# Side-chain swaps in a minibinder against cellulose synthase

The target was cellulose synthase from Sphingomonas, possibly a single domain of it.

Target sequence: MNAMSEWSTDNATETTAASLLLGSIVAEVGGGATTAQRRAFFRAVGARIAGAHPVGDAQDIAALATSINRLWREHDCGEVRFELAEDGLLITHTGFARRLAPILGGATEKTLRPLLEGAYDAWLHTLGSGADLTTRTLWWSDTEARLKHGR

Starting binder sequence: MSEEEERRRRRRAMIELFLILLEDMIDLLGQMIKNGDDPEKVRRFAEFIIEAVEAFIEMMEEEEKE

Modelled complex:
């Protein structure tokens, strides 16, 4: 075994072929598509990730978080928690950008924000959320995304 | 859990992610055509998709080597 880089939590310097390919795809979409097309593209990516990892018949927000966090934990994509509010569901995802920000650079927020919106929107609609309800980002930082699913 | 099992999991995840990206890139190409985007931009994006597939295949083959 040559390197333990795949197990390192300090892998901000990971410059594998996979990182370069992802960065190239993000750059090419950003250069060739309108802003609306780019946002739709990454929302679709998020929705397909959610479709590939169904949450089953989770019956409450704790079960939902457990199911989704199995995916996030497996791929070192942070952790989500949900909180009910009077006018919707609050979604707090910590650590999503940590491994991806070095790859995406300045495109980090504009790539990952719609991706998370698409993923959570798709999961919640699969669980019976009304088609009128949408997922929007309320707050974005290097360490945390806060989203809301509602009107 | 063994290192081999973790390696197979990462490989499957990488393939899954690339296929998701590929499918969405193809959908975007279709949207560009429907919207009447500049034919040169459409051709360049189509060529990029092909190059991305080739790069992905090469990357997968390199990971088979020890």

All structures and binding outcomes here were computed predictions, not laboratory measurements.

1. The double swap p.Met32Ser/p.Phe48Asn seemed to diminish predicted affinity sharply relative to the starting binder, the first working design. Phe48, on the binder's second helix, had rested against the target's Ser24, Ile25 and Glu28, while Met32, on its first helix, only grazed target Gly32 and Gln37. The variant could not be placed on the target with confidence and was dropped. Phe48 looked like the greater loss, though this design alone could not separate the swaps.

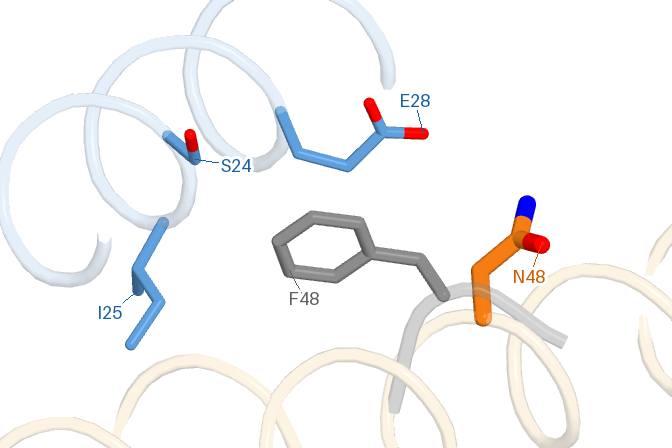
The p.Phe48Asn swap laid onto the earlier pose, with the old side chain in gray, the new one in orange, and target Ser24, Ile25 and Glu28 in blue. In every panel, a dashed line is a polar contact in that particular model; some don't hold up in repeat predictions, and the text doesn't count them.

2. Predicted binding strength for p.Phe48Asn alone was far lower than for the working design. Again no reliable pose emerged, so this swap was damaging even with binder Met32 intact. A small, polar amide probably could not replace the broad aromatic face that had covered target Ile25 and its neighbors. The binder kept Phe48.

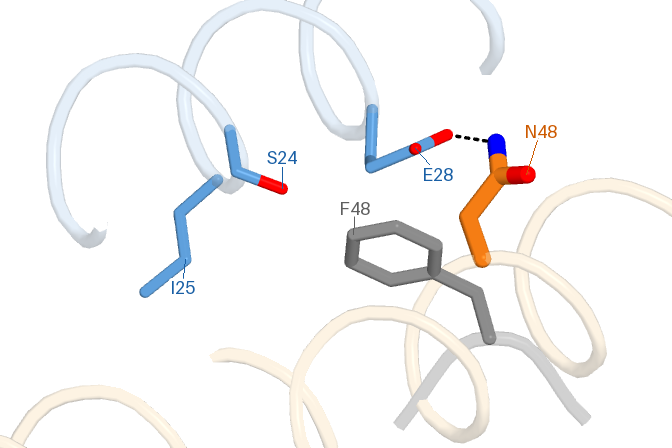
The p.Phe48Asn swap beside target Ser24, Ile25 and Glu28.

3. Incorporating p.Asp24Thr was predicted to boost affinity. On the binder's first helix, Asp24 had formed a salt bridge with target Arg48 and a hydrogen bond to the backbone of target Val45, but its charge lay against the target's nonpolar Phe41, Ala44 and Val45. Threonine still touched Phe41 and Val45 and made a hydrogen bond to Arg48. Its methyl and hydroxyl groups plausibly suited this mixed surface better than a carboxylate did. This became the working design.

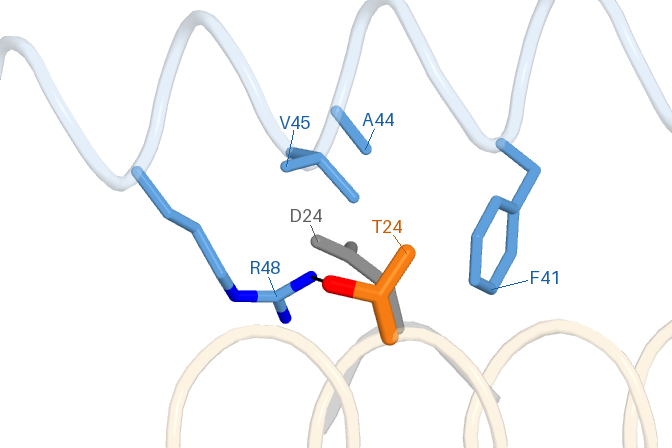
The p.Asp24Thr swap among target Phe41, Ala44, Val45 and Arg48.

4. Set against the working design, p.Glu23Pro/p.Met59Ile came out stronger in predicted binding. On the binder's first helix, Pro23 stayed against target Arg48 but gave up the glutamate's salt bridge. On the second, Ile59 met target Ala17 and Leu21, where methionine had met Ala17 and Ala18. Binder Met32 also gained contact with target Ala33. Better nonpolar packing may have outweighed proline's usual cost in a helix, but neither swap was tested alone. Both were carried forward.

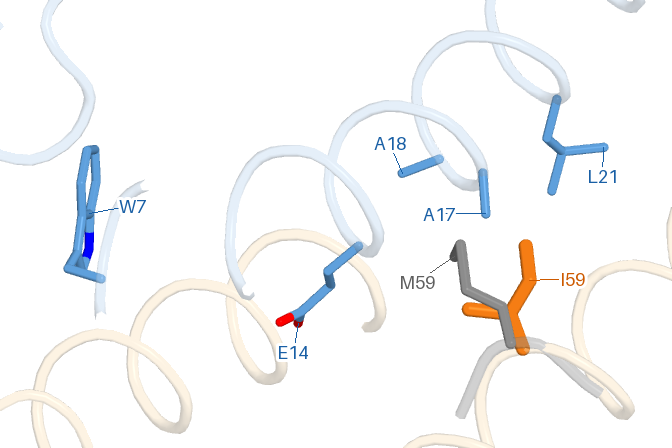
The p.Met59Ile swap with target Trp7, Glu14, Ala17, Ala18 and Leu21.

5. For p.Phe45Ile, the computed verdict was a severely impaired binder. Phe45, on the binder's second helix, had leaned on target Glu28 and Val29, and with isoleucine there was no trustworthy placement. Both side chains are hydrophobic, which suggested that the ring's reach or flat shape mattered too. The swap was discarded.

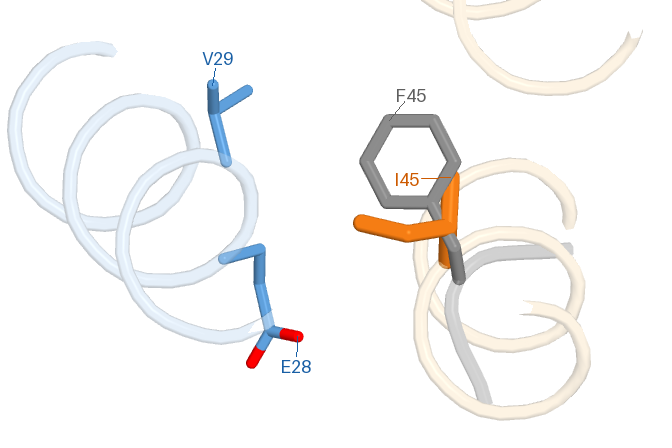
The p.Phe45Ile swap next to target Glu28 and Val29.

6. The p.Arg44Tyr swap appeared to hurt modelled binding. Arg44, on the binder's second helix, had only brushed target Glu28, and tyrosine found no lasting partner, although binder Leu17 gained contact with target Leu22. Removing a positive charge near the acidic Glu28 may have cost more than that light touch implied. Arginine stayed.

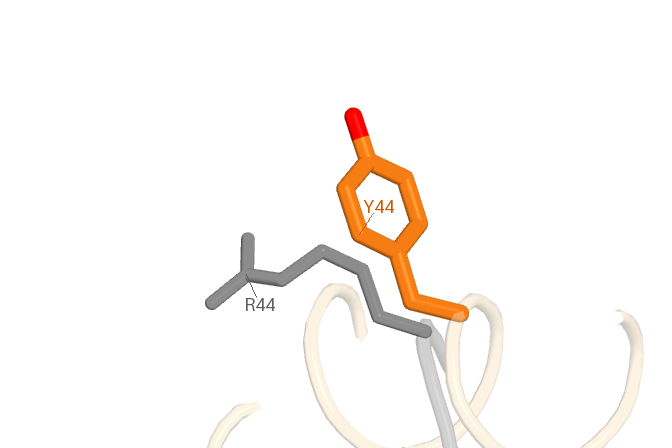
The p.Arg44Tyr swap, with no target residue near enough to be drawn.

7. The p.Phe48Leu swap seemed to cut predicted affinity steeply. Where the binder's ring had covered target Ser24, Ile25 and Glu28, leucine left the whole pose uncertain. With both a polar and a smaller hydrophobic replacement faring badly, this position probably depended on the size and shape of phenylalanine, which was retained.

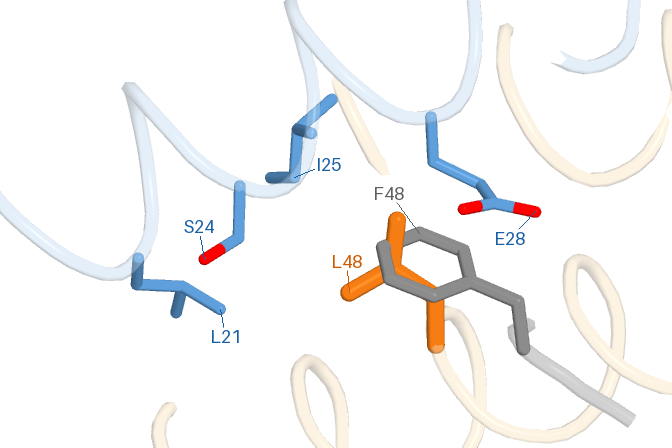
The p.Phe48Leu swap facing target Leu21, Ser24, Ile25 and Glu28.

8. Computed binding strength for p.Asp27Pro fell far below that of the working design. Asp27, on the binder's first helix, had made a salt bridge with target Arg48. Proline held no consistent contact, and the binder shifted on the target. The missing charge, a distorted helix or both could have been responsible, since proline lacks the backbone hydrogen that helical hydrogen bonding uses. The swap was not kept.

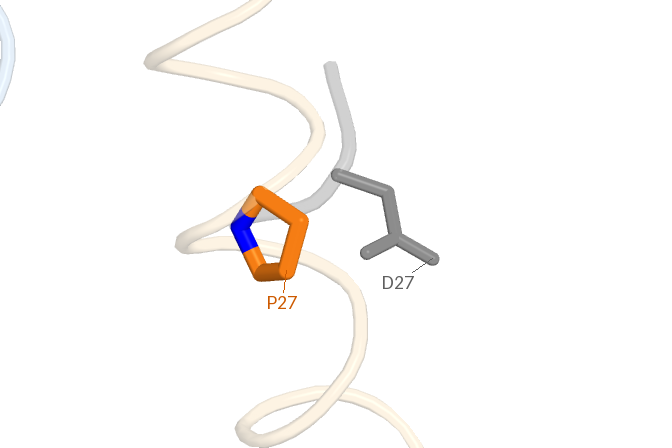
The p.Asp27Pro swap, with the old binder laid onto the new pose and no target residue close enough to show.

9. Introducing p.Asn35Asp was predicted to raise affinity. Asn35, at the end of the binder's first helix, had scarcely reached target Gln37, whereas aspartate formed a hydrogen bond with it. Elsewhere, binder Arg9 settled against target Glu74, and binder Ala55 against target Leu21. A carboxylate is a good hydrogen bond acceptor, which may have helped secure this end of the interface. This became the working design.

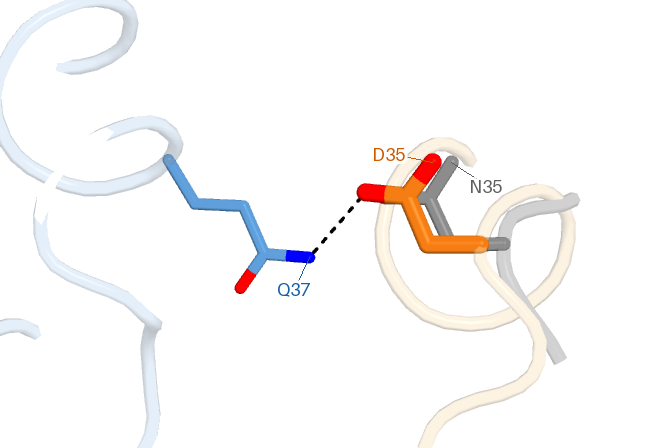
The p.Asn35Asp swap alongside target Gln37.

10. Compared with the working design, p.Thr24Asn was weaker in predicted binding. Asparagine preserved threonine's contacts with target Phe41, Ala44 and Val45 but lost the hydrogen bond to target Arg48. The binder gained packing against target Leu22 and Ile25, while its Arg9 and Glu16 let go of target Glu74 and His53, respectively. Threonine had now outperformed both aspartate and asparagine, perhaps because it alone paired a methyl group with a polar link to Arg48. It stayed.

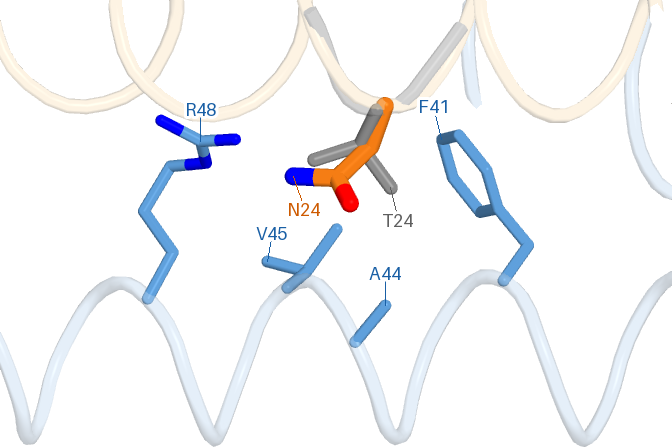
The p.Thr24Asn swap among target Phe41, Ala44, Val45 and Arg48.

11. The prediction for p.Arg9Lys was a roughly equivalent binder. Early in the binder's first helix, lysine lay against target Glu74 as arginine had, and added a hydrogen bond to its backbone. Binder Ala55, meanwhile, lost touch with target Leu21. Either long, positive side chain apparently served here, and the working design was unchanged.

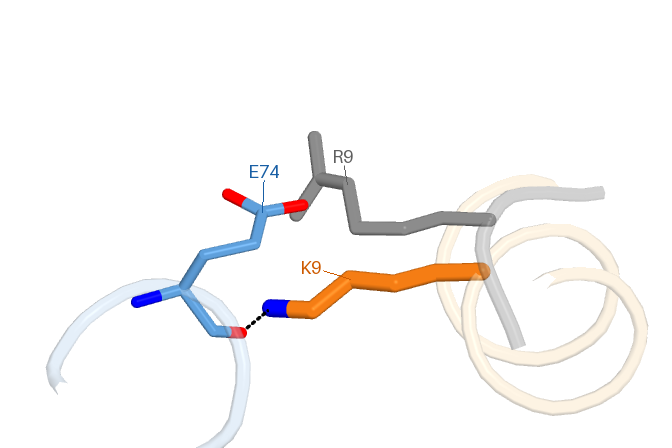
The p.Arg9Lys swap beside target Glu74.

12. The p.Asp37Asn swap seemed to matter little for modelled binding. In the loop between the binder's helices, asparagine kept aspartate's hydrogen bond to target Gln37 and added one to the backbone of target Gly32. Binder Met32 also reached Gly32, but binder Ala55 left target Leu21, and binder Glu63 came up against the similarly charged target Glu14. Gains and losses may have cancelled, and the swap was not adopted from this design.

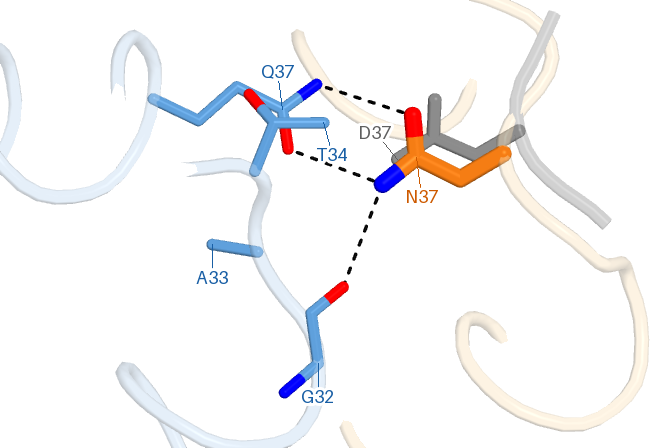
The p.Asp37Asn swap near target Gly32, Ala33, Thr34 and Gln37.

13. Together, p.Ile20Met/p.Met25Val appeared to lower predicted affinity greatly. On the binder's first helix, Ile20 had nestled against target Val45, Arg48 and Ile49, and Met25 against target Ile25 and Phe41. No dependable pose remained. Both replacements were hydrophobic, so poorer shape matching was a likely cause, though the blame could not be assigned to either one. Both were dropped.

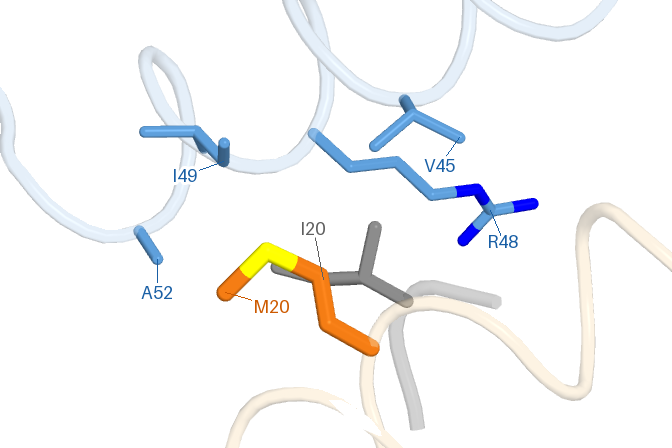
The p.Ile20Met swap with target Val45, Arg48, Ile49 and Ala52.

14. Expected binding strength for p.Ala13Asn/p.Met14Ile was about level with the working design. On the binder's first helix, Asn13 made fuller contact with target His75 than alanine had, and Ile14 touched target Ala18 just as methionine did. This stretch seemed tolerant of the pair, but neither swap was carried forward.

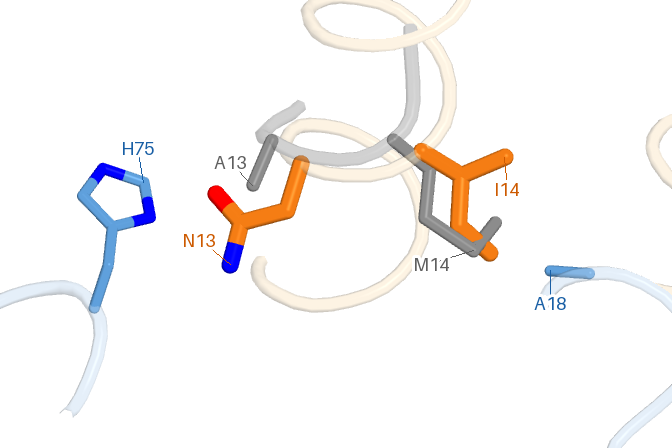
The p.Ala13Asn/p.Met14Ile swaps with target Ala18 and His75.

15. Incorporating p.Asp37Asn/p.Ile50Pro was predicted to increase affinity. Binder Asn37 again added a hydrogen bond to the backbone of target Gly32 while keeping the one to target Gln37. Position 50, on the binder's second helix, had no stable target contact before or after. Binder Arg10, Ala13 and Met14 gained contact with target Arg99, His75 and Leu22, respectively, while binder Pro23, Thr24 and Leu28 parted from target Arg48, Ala44 and Gln37. Because p.Asp37Asn alone had been neutral, the proline seemed to contribute, by itself or in combination, although the contacts did not reveal how. Both swaps entered the working design.

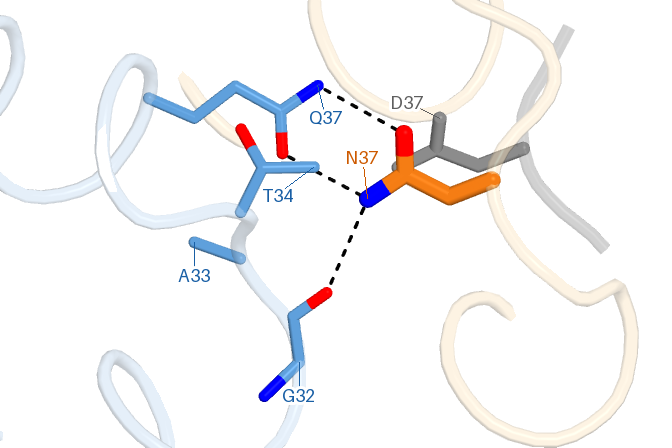
The p.Asp37Asn swap beside target Gly32, Ala33, Thr34 and Gln37.

16. Against the new working design, p.Thr24Trp/p.Leu28Asn was far weaker in computed binding. Binder Thr24 had touched target Phe41 and Val45 and hydrogen-bonded to target Arg48, while binder Leu28, a helical turn along, lay against target Val29, Ala33 and Phe41. The variant had no convincing placement. Tryptophan may have been too bulky, asparagine too polar, or both, and the pair was rejected.

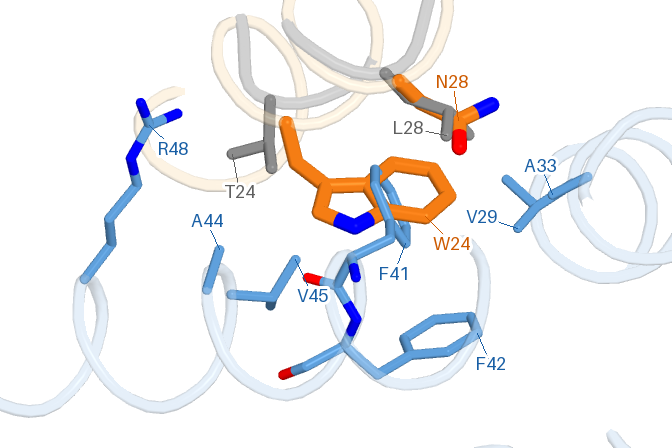
The p.Thr24Trp/p.Leu28Asn swaps laid onto the earlier pose, with target residues including Val29, Ala33, Phe41, Val45 and Arg48.

17. For p.Phe18Ile, the modelled verdict was a binder of about equal strength. On the binder's first helix, isoleucine kept phenylalanine's contacts with target Ala18, Leu21 and Leu22 but fell short of target Ile25. Binder Arg9 gained a hydrogen bond to the backbone of target Arg73, binder Glu16 gained one to target His75, and binder Met14 met target Ser19. A smaller hydrophobic side chain apparently sufficed here, but it offered no clear advantage and Phe18 stayed.

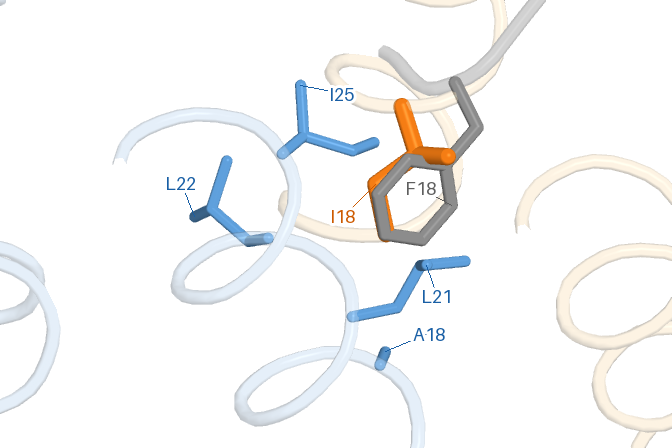
The p.Phe18Ile swap facing target Ala18, Leu21, Leu22 and Ile25.

The best overall was design 15, carrying p.Glu23Pro/p.Asp24Thr/p.Asn35Asp/p.Asp37Asn/p.Ile50Pro/p.Met59Ile. It was predicted to bind far better than the starting binder, and its interface was modelled with confidence.

Final binder sequence: MSEEEERRRRRRAMIELFLILLPTMIDLLGQMIKDGNDPEKVRRFAEFIPEAVEAFIEIMEEEEKE

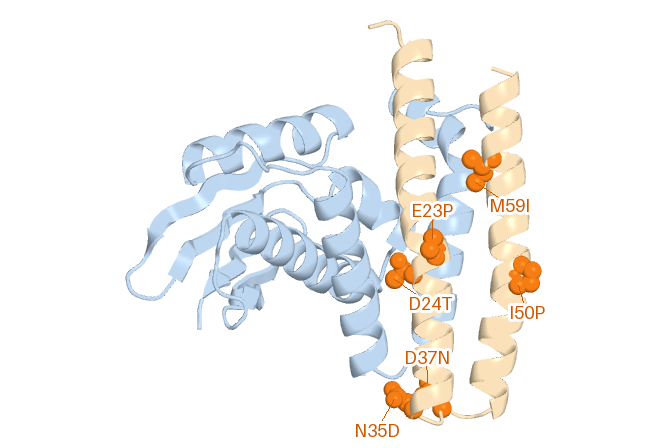
The whole final complex, with the target in pale blue, the binder in pale orange and side chains that differ from the start as orange spheres.

For this target, the predictions favored a closely fitted hydrophobic center. The clearest requirements were the binder's Phe45 and Phe48, whose rings covered the target's Ser24, Ile25, Glu28 and Val29. Binder Ile20, Leu21, Met25 and Leu28 lined the adjoining target surface around Phe41 and Val45, although Leu21 was never varied and the others changed only in paired swaps. Binder Phe18 and Ile59 extended the nonpolar contact to target Ala18 and Leu21, with isoleucine also tolerated at position 18.

Around that center, the predictions favored well-placed polar groups on the binder: a compact Thr24 and an acidic Asp27 facing target Arg48, Asp35 hydrogen-bonded to target Gln37, and a positive Arg44 near target Glu28. Binder position 9 accepted arginine or lysine, and position 37 aspartate or asparagine.

The predictions argued against shrinking the binder's rings at 45 and 48, putting asparagine at 24, tyrosine at 44 or proline at 27, and assuming that central hydrophobic residues were interchangeable. Prolines at 23 and 50 appeared in improved designs, but each arrived with another swap, so they gave no general reason to put proline in a helix.